# Minibinder design review: a DUF3047 domain-containing protein

The target is a DUF3047 domain-containing protein from Gammaproteobacteria.

Target sequence: MKHPAKAIALTALILTGLPAAATDSSPAERRIDMLRWQERIFKDSTTYRSVMLNQERVLRGEADGSASALYQTLNINLNETPYLHWRWRIERTFGPGLDERSQQGDDYAARVYLIRNGGLAFWRTKAINYVWSSGRPTGTHWDNPYAGRNVQMWAVDSGDEGAGEWHSHTRDIRADWREAFGEDIDSLDGLAVMTDSDNTGMMIRAWYADIRFSSNP

Starting minibinder: MKGFDFSKYVYDADDPEQAEAFNEVYLDALATENPTVESVKEEYPSIKDGIVSFILLVADIPKDQVAQ

In silico complex, binder last:
Amino acid sequence: MKHPAKAIALTALILTGLPAAATDSSPAERRIDMLRWQERIFKDSTTYRSVMLNQERVLRGEADGSASALYQTLNINLNETPYLHWRWRIERTFGPGLDERSQQGDDYAARVYLIRNGGLAFWRTKAINYVWSSGRPTGTHWDNPYAGRNVQMWAVDSGDEGAGEWHSHTRDIRADWREAFGEDIDSLDGLAVMTDSDNTGMMIRAWYADIRFSSNP
Amino acid sequence: MKGFDFSKYVYDADDPEQAEAFNEVYLDALATENPTVESVKEEYPSIKDGIVSFILLVADIPKDQVAQ
Repeated sequence: MKHPAKAIALTALILTGLPAAATDSSPAERRIDMLRWQERIFKDSTTYRSVMLNQERVLRGEADGSASALYQTLNINLNETPYLHWRWRIERTFGPGLDERSQQGDDYAARVYLIRNGGLAFWRTKAINYVWSSGRPTGTHWDNPYAGRNVQMWAVDSGDEGAGEWHSHTRDIRADWREAFGEDIDSLDGLAVMTDSDNTGMMIRAWYADIRFSSNP
Repeated sequence: MKGFDFSKYVYDADDPEQAEAFNEVYLDALATENPTVESVKEEYPSIKDGIVSFILLVADIPKDQVAQ
């Protein structure tokens, strides 16, 4: 598949029924279209489906020894919408004995990636992976065991406590980037979700919903 | 950089030799129709899957927001 040219239509209506002030009040929410994904296969395709759950359309990932990411290219201005929101749910983790700092333990029931391509210095591309960890304490982050310090794994949920329930997260991306990398960030180039189990061979399921960027927490 | 053995390290972009190796694999992936983890490893047999996976995802998400 080629990457055909895309024109991003900005809906700018100059016409008004609105006094000018109304248009500046709550500008930005950039909602991820949960039906528009491209797939990058790492090892076999994870089965991703749009499903209805409790009257909400959500994305379900089901891995059975597979690893593939669903991604979207973006142009997010973090000076306008620096807060990432999402909800997820998992069926279970891989158990607290998985060593997620090792290459062999780099499997997760749920993860959300934020990617900033390095541009001309693409070999310096950086990413944060927010993960539901199998056992590491929430709030901890560590270097990805393949890609090194430029990819930070960040536990926002952990363990089987709370599995089976929806969890909502809001992250201040600029604060997290500064903590993870010691750098300021002003834009993101991509977002991905991934459910993978190619290390363990387990059947693992996760659900993702309501992914969006906003100007306020 | 075909002799570079990624299997022995965690990637470090501040090492010029590793940055050059990343660059070589990335640019080869961009020049290949439908690159896969398997096709990259065929050309670079010692590279680990997780590095290839990251390089391919980076190639999928370029900085350019304008389709030429």

All structures and binding outcomes here are computed predictions, with no affinity measurements behind them.

## 1. Position 39

The first mutant has threonine in place of the binder's Ser39, and its predicted outcome is no change in affinity. Neither residue makes a lasting contact with the target from this spot in the second helix, so the extra methyl group probably has little to act on. Binder Leu57 loses its contact with target Arg40, at no apparent cost. The starting sequence remains the working design.

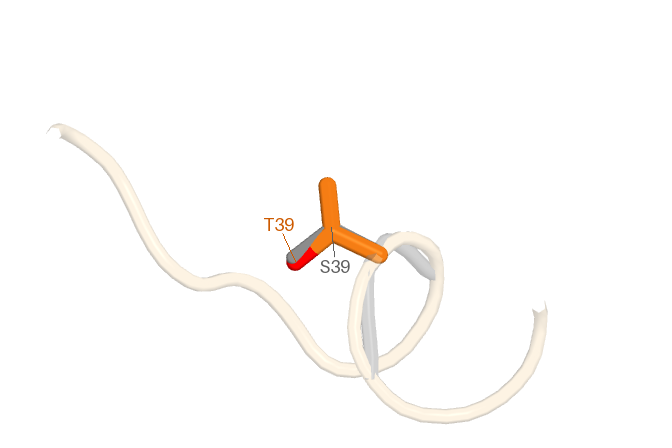
Threonine in place of binder Ser39, with the old side chain gray and the new one orange; target residues, blue in these close-ups, are too distant to be drawn here. These views use one predicted model apiece and draw its polar contacts as dashes; only those that persist from model to model count as bonds in the text.

## 2. Position 57

With glycine in place of Leu57, the binder's predicted binding is much worsened. The leucine, in the third helix, nestles among target Arg40, Phe42, Tyr71, Tyr113 and Ile115, whereas the mutant cannot be placed reliably on the target. Glycine leaves this largely hydrophobic pocket empty and also tends to destabilize helices, and either effect could account for the loss. Leu57 stays.

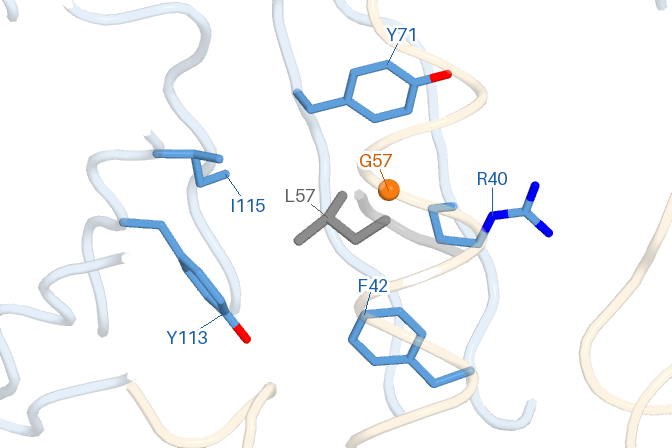
Glycine in place of binder Leu57, overlaid on the earlier pose, with target Arg40, Phe42, Tyr71, Tyr113 and Ile115.

## 3. Position 53

The computed outcome of lysine in place of Ser53 is a loss of binding to the target. The lysine keeps serine's contact with target Phe42 and adds a salt bridge to target Asp198. Elsewhere, binder Tyr11 reaches target Asn150 but loses its backbone hydrogen bond to Tyr146. Binder Val10 leaves target Pro145, and binder Lys48 loses its hydrogen bond to target Gln103. Fitting a long side chain into this part of the third helix seems to cost more than the salt bridge returns, and the swap is dropped.

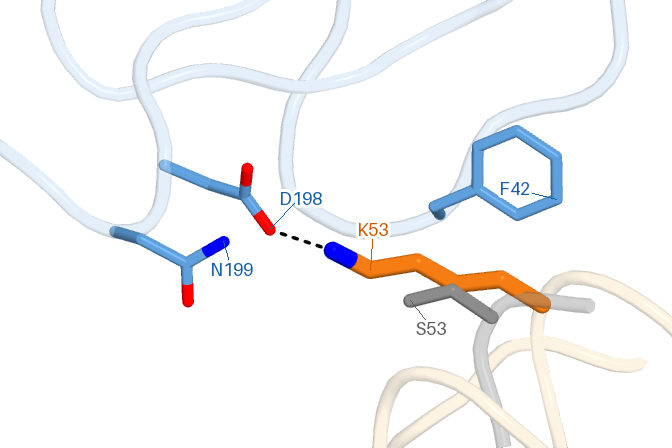
Lysine in place of binder Ser53, with target Phe42, Asp198 and Asn199.

## 4. Position 19

Here valine in place of Ala19 keeps predicted binding steady. Both residues rest against target Trp123 from the first helix, so the larger one apparently fits without adding much. Binder Asp64 gains a hydrogen bond to target Asn75, while binder Ala13 slips off target Arg124. The working design keeps alanine.

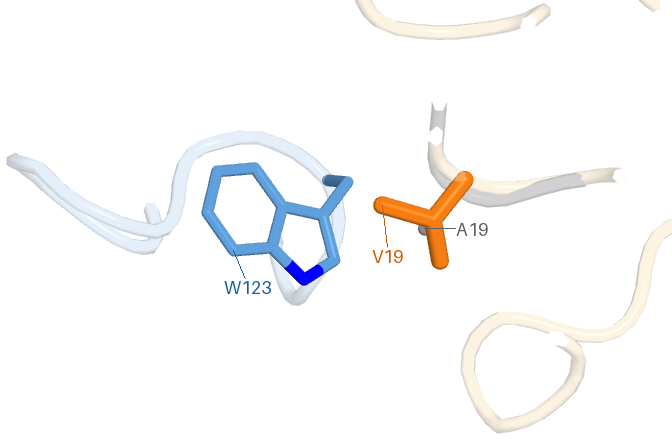
Valine in place of binder Ala19, with target Trp123.

## 5. Position 26

The next mutant has arginine in place of Tyr26, and its predicted outcome is a large loss of affinity. Arginine still touches target Phe122 from the first helix, but a flexible, charged chain is probably a poor substitute for an aromatic ring there. Binder Tyr11 and Ala13 gain contact with target Trp123, and binder Ile55 with Phe122. Against that, binder Val10 leaves target Pro145, and target Arg124 loses both its contact with Ala13 and its salt bridge to Asp14. Tyr26 is retained.

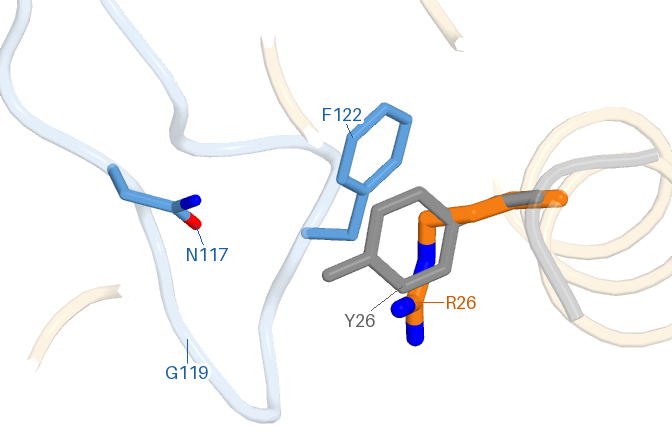
Arginine in place of binder Tyr26, with target Asn117, Gly119 and Phe122.

## 6. Positions 23 and 67

With leucine in place of Asn23 and methionine in place of Ala67, modelled binding is steady. Leucine touches target Phe122, as the asparagine does. Methionine, near the binder's C-terminus, reaches target Asn75, where alanine has no regular partner, but binder Leu27 loses contact with Phe122. The swaps may each be neutral or may offset one another, and neither is carried forward.

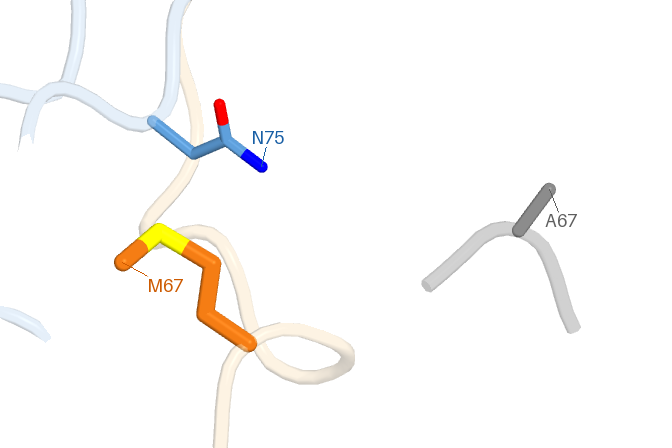
Methionine in place of binder Ala67, with the old binder overlaid on the new pose beside target Asn75.

## 7. Positions 56 and 67

The predicted outcome of glutamate in place of both Leu56 and Ala67 is a large loss of binding. No dependable pose emerges for the mutant. In the working design, Leu56 lies against target Arg40, while Ala67 makes no consistent contact. Glutamate might seem a natural partner for arginine, but it removes a hydrophobic surface, and binder Asp60 already supplies a salt bridge there. Position 56 is therefore the likelier cause, although the swaps cannot be separated. Both are dropped.

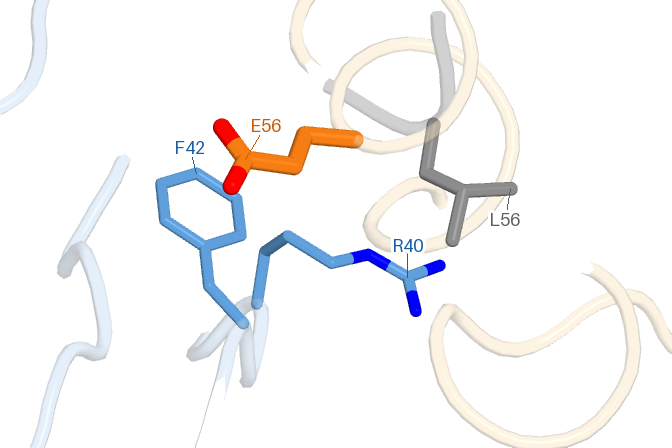
Glutamate in place of binder Leu56, overlaid on the earlier pose, with target Arg40 and Phe42.

## 8. Position 56

Here tyrosine in place of Leu56 sharply lowers predicted binding. The ring still meets target Arg40, but the binder shifts on the target. Binder Phe54 and Ile55 gain contact with target Phe122, and binder Asn23 with Trp123. Meanwhile the binder's N-terminal loop loses the contacts of Val10 and Ala13 with target Pro145 and Arg124, along with Tyr11's backbone hydrogen bond to target Tyr146. The ring may be too bulky for the space leucine occupies. Leu56 stays.

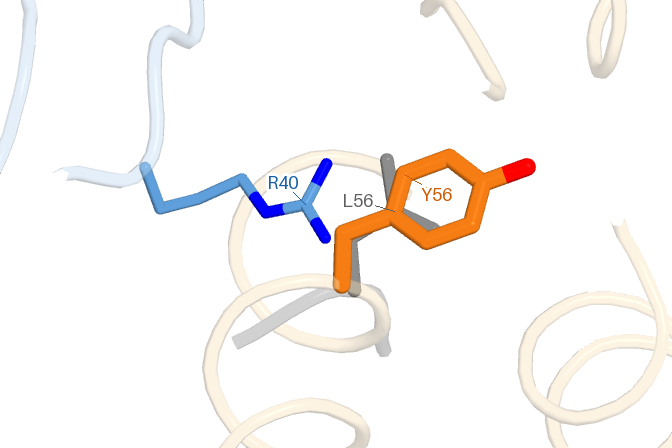
Tyrosine in place of binder Leu56, with the old binder overlaid on the new pose beside target Arg40.

## 9. Position 12

This mutant carries alanine in place of Asp12, and its predicted outcome is a large loss of affinity. The aspartate, in the N-terminal loop, forms a salt bridge with target Arg149, and the mutant has no well-defined pose. Alanine removes both the charge and the ability to make side-chain hydrogen bonds. The result need not mean that the salt bridge is essential, since a polar residue might also help shape the loop. Asp12 is kept.

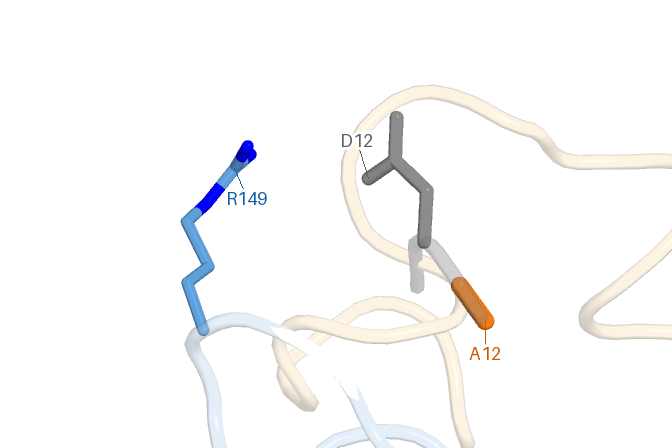
Alanine in place of binder Asp12, overlaid on the earlier pose, with target Arg149.

## 10. Position 68

With glutamate in place of Gln68, the binder's computed binding is steady. This last residue of the chain has no persistent contact with the target in either form, so the new charge probably faces solvent. Binder Ala13 and Asn23 pick up contacts with target Trp123 without a clear benefit. The working design is unchanged.

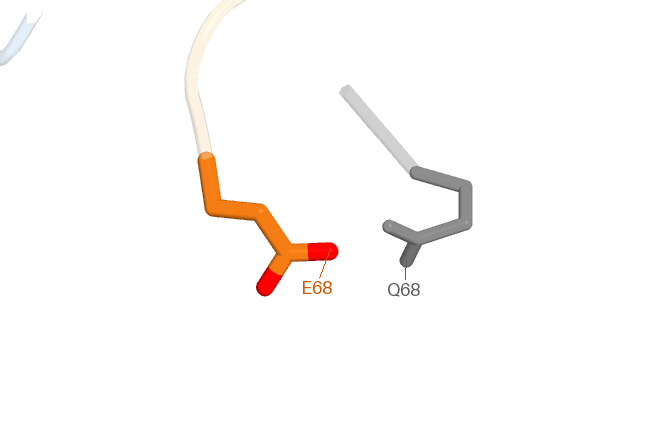
Glutamate in place of binder Gln68, with the old binder overlaid on the new pose and no target residue near enough to draw.

## 11. Position 56

The modelled outcome of alanine in place of Leu56 is a large loss of binding. Leucine covers part of target Arg40, and with only a methyl group there the binder finds no reliable pose. Together with the tyrosine mutant, this suggests that the position needs a medium-sized hydrophobic side chain. The swap is discarded.

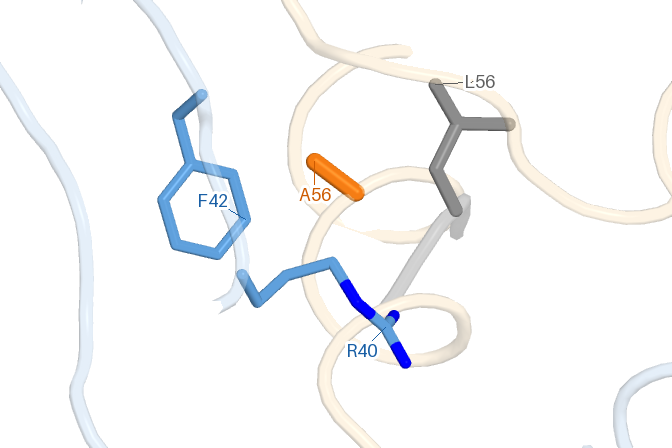
Alanine in place of binder Leu56, with target Arg40 and Phe42.

## 12. Position 50

Here histidine in place of Gly50 raises predicted binding. Glycine, early in the third helix, only grazes target Tyr146. Histidine lies against that ring and hydrogen-bonds to both Tyr146 and target Asp198, plausibly putting an empty space to use.

The N-terminal loop also rearranges. Binder Val10, Tyr11 and Ala13 gain contacts with target Tyr146, Phe122 and Trp123, respectively. Tyr11 loses its hydrogen bond to the Trp123 backbone, Ala13 leaves target Arg124, and Asp12 gives up its salt bridge to target Arg149, so that bridge appears dispensable in this arrangement. The mutant becomes the working design.

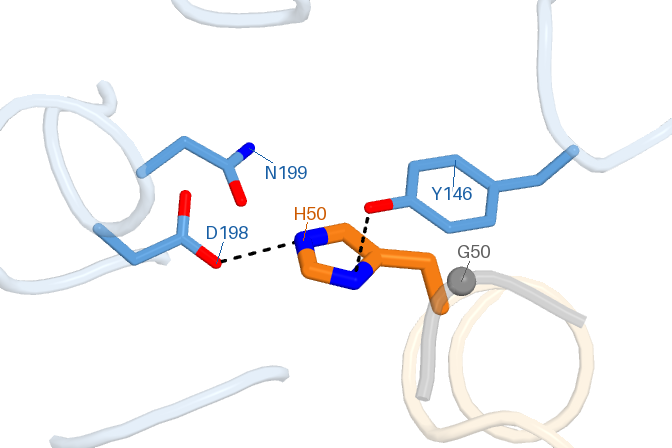
Histidine in place of binder Gly50, with target Tyr146, Asp198 and Asn199.

## 13. Positions 22 and 50

The next mutant has tyrosine in place of Phe22 and glycine back in place of His50, and its predicted outcome is a gain of affinity. Histidine's hydrogen bonds to target Tyr146 and Asp198 disappear, and in the first helix Tyr22 only brushes target Phe122, as the phenylalanine does in the working design. Binder Val37 regains contact with target Phe42, while binder Val10 leaves target Pro145 and Tyr146.

These contacts do not explain the gain. However, the mutant differs from the starting sequence only by Tyr22, so that swap appears to help more than His50 does. The two are not tested together. This mutant becomes the working design, with Tyr22 and Gly50.

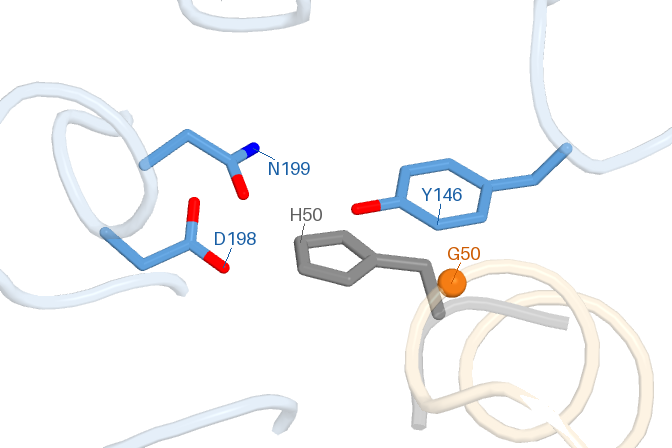
Glycine in place of binder His50, with target Tyr146, Asp198 and Asn199.

## 14. Position 62

With tyrosine in place of Pro62, the binder's predicted binding is improved. Proline, in the third helix, makes only glancing contact with target Thr73 and Asn117, whereas tyrosine lies against Gly119 and Leu120 in a target loop. Binder Ile61 gains contact with target Ile115, and binder Asp64 hydrogen-bonds to target Gln38 and Thr73. In exchange, target Asn117 loses its hydrogen bonds to binder Tyr26 and to the backbone of Val58 and Ile61.

The ring's broad surface probably helps, and removing proline may also let the helix take a more regular shape. Tyr62 joins the working design.

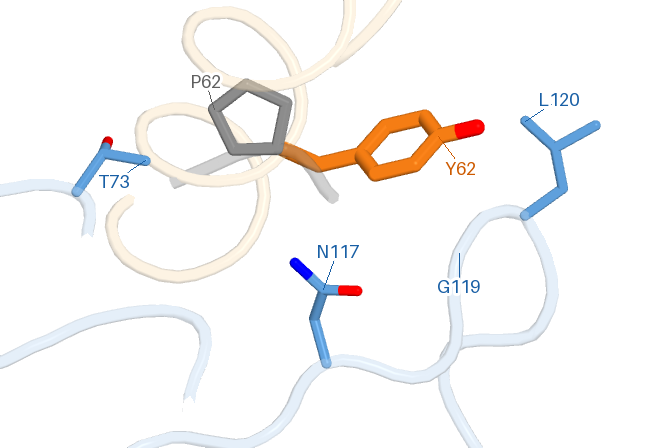
Tyrosine in place of binder Pro62, with target Thr73, Asn117, Gly119 and Leu120.

## 15. Position 53

The expected outcome of alanine in place of Ser53 is no real change in binding. Alanine keeps the contact with target Phe42, and the rest of the interface holds. Set beside the lysine mutant, this suggests that small size matters more here than the hydroxyl group. The working design keeps serine.

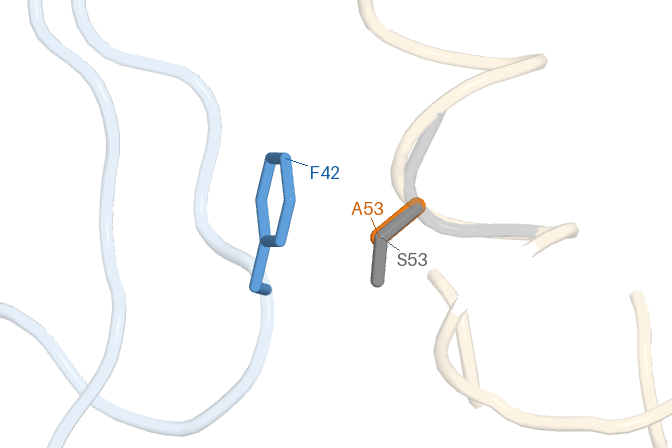
Alanine in place of binder Ser53, with target Phe42.

## 16. Position 56

Here isoleucine in place of Leu56 keeps computed binding steady. Isoleucine preserves the contact with target Arg40 and also reaches Phe42. Binder Ile51 gains contact with target Tyr146, while binder Ile61 loses target Ile115. As the only tolerated replacement tried here, isoleucine supports the idea that the site needs an aliphatic side chain of about leucine's size. It offers no clear advantage, so Leu56 stays.

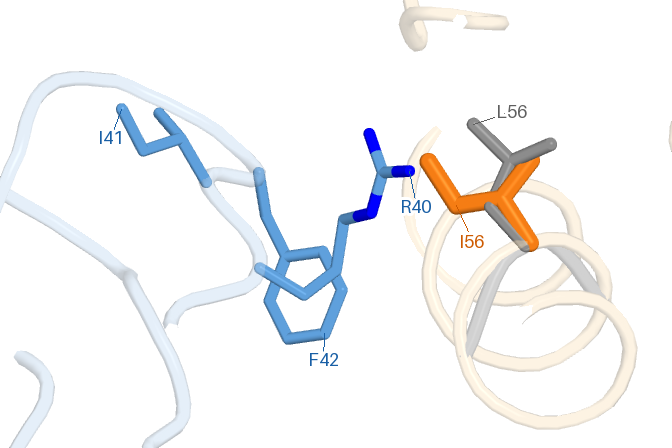
Isoleucine in place of binder Leu56, with target Arg40, Ile41 and Phe42.

## 17. Positions 12 and 30

This mutant has glutamine in place of Asp12 and isoleucine in place of Leu30, and its predicted outcome is no change in affinity. In the working design, Asp12 now only skims target Arg149, and glutamine is similarly loose beside Gly148 and Arg149. Either residue at position 30, in the first helix, makes marginal contact with target Leu120. Binder Val10 gains target Tyr146, and binder Ile61 loses target Gly190.

The contrast with alanine at position 12 could mean that a polar side chain suffices, or that the rearranged loop depends less on this residue. Neither swap is kept.

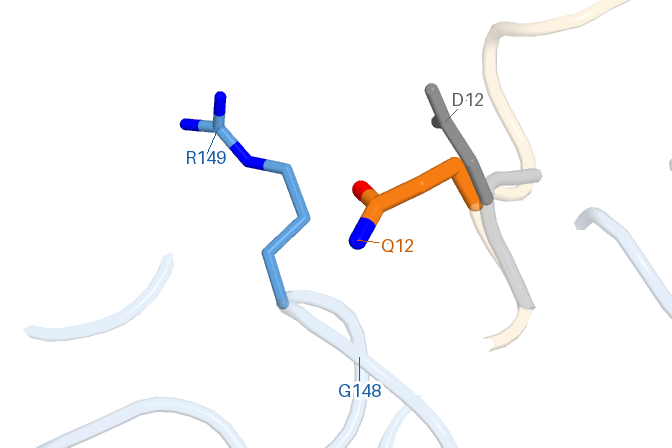
Glutamine in place of binder Asp12, with target Gly148 and Arg149.

## What the target wants from a binder

The best design is mutant 14, which differs from the start by tyrosine in place of both Phe22 and Pro62. It is predicted to bind far better than the starting sequence, and its interface is modelled with confidence.

Final minibinder: MKGFDFSKYVYDADDPEQAEAYNEVYLDALATENPTVESVKEEYPSIKDGIVSFILLVADIYKDQVAQ

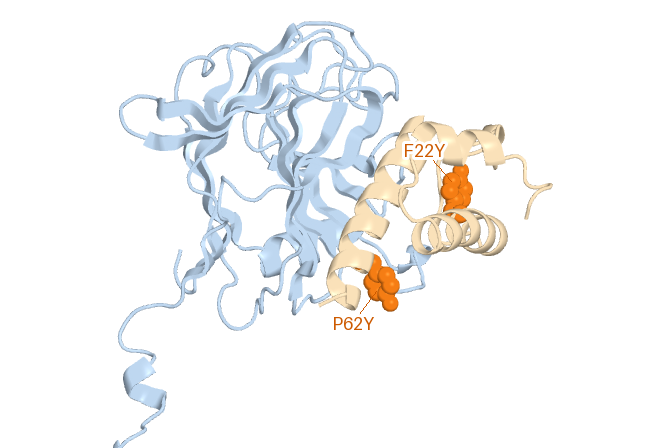
The final complex, with the target pale blue, the binder pale orange and the side chains changed from the start, Tyr22 and Tyr62, as orange spheres.

The predictions favor a hydrophobic third helix laid against the target's strands. Binder Leu57 fills the pocket formed by target Arg40, Phe42, Tyr71, Tyr113 and Ile115. Beside it, position 56 needs leucine or isoleucine against Arg40, and position 53 suits serine or alanine against Phe42. Binder Phe54, Val58 and Ile61 extend this surface, while Asp60 pairs with target Arg40 and binder Asp64 and Gln65 add hydrogen bonds, though none of these is tested by a swap.

Around the target's Gly119 to Trp123 segment, the predictions favor aromatic residues: binder Tyr26 against Leu120 and Phe122, and binder Tyr62 against Gly119 and Leu120. Tyrosine is also preferred at position 22, for reasons the contacts leave unclear. In the binder's N-terminal loop, Asp14 pairs with target Arg149, and a polar residue is the safer choice at position 12. Histidine at position 50 helps in the starting sequence but is not needed for the best result.

The swaps to avoid, on these predictions, are glycine at 57, alanine, tyrosine and probably glutamate at 56, arginine at 26, lysine at 53 and alanine at 12. The conservative swaps tried at 19, 39 and 68 make little difference. Overall, the predictions favor side chains that fit the hydrophobic surfaces closely, and a new salt bridge or hydrogen bond is worth judging by what it displaces elsewhere.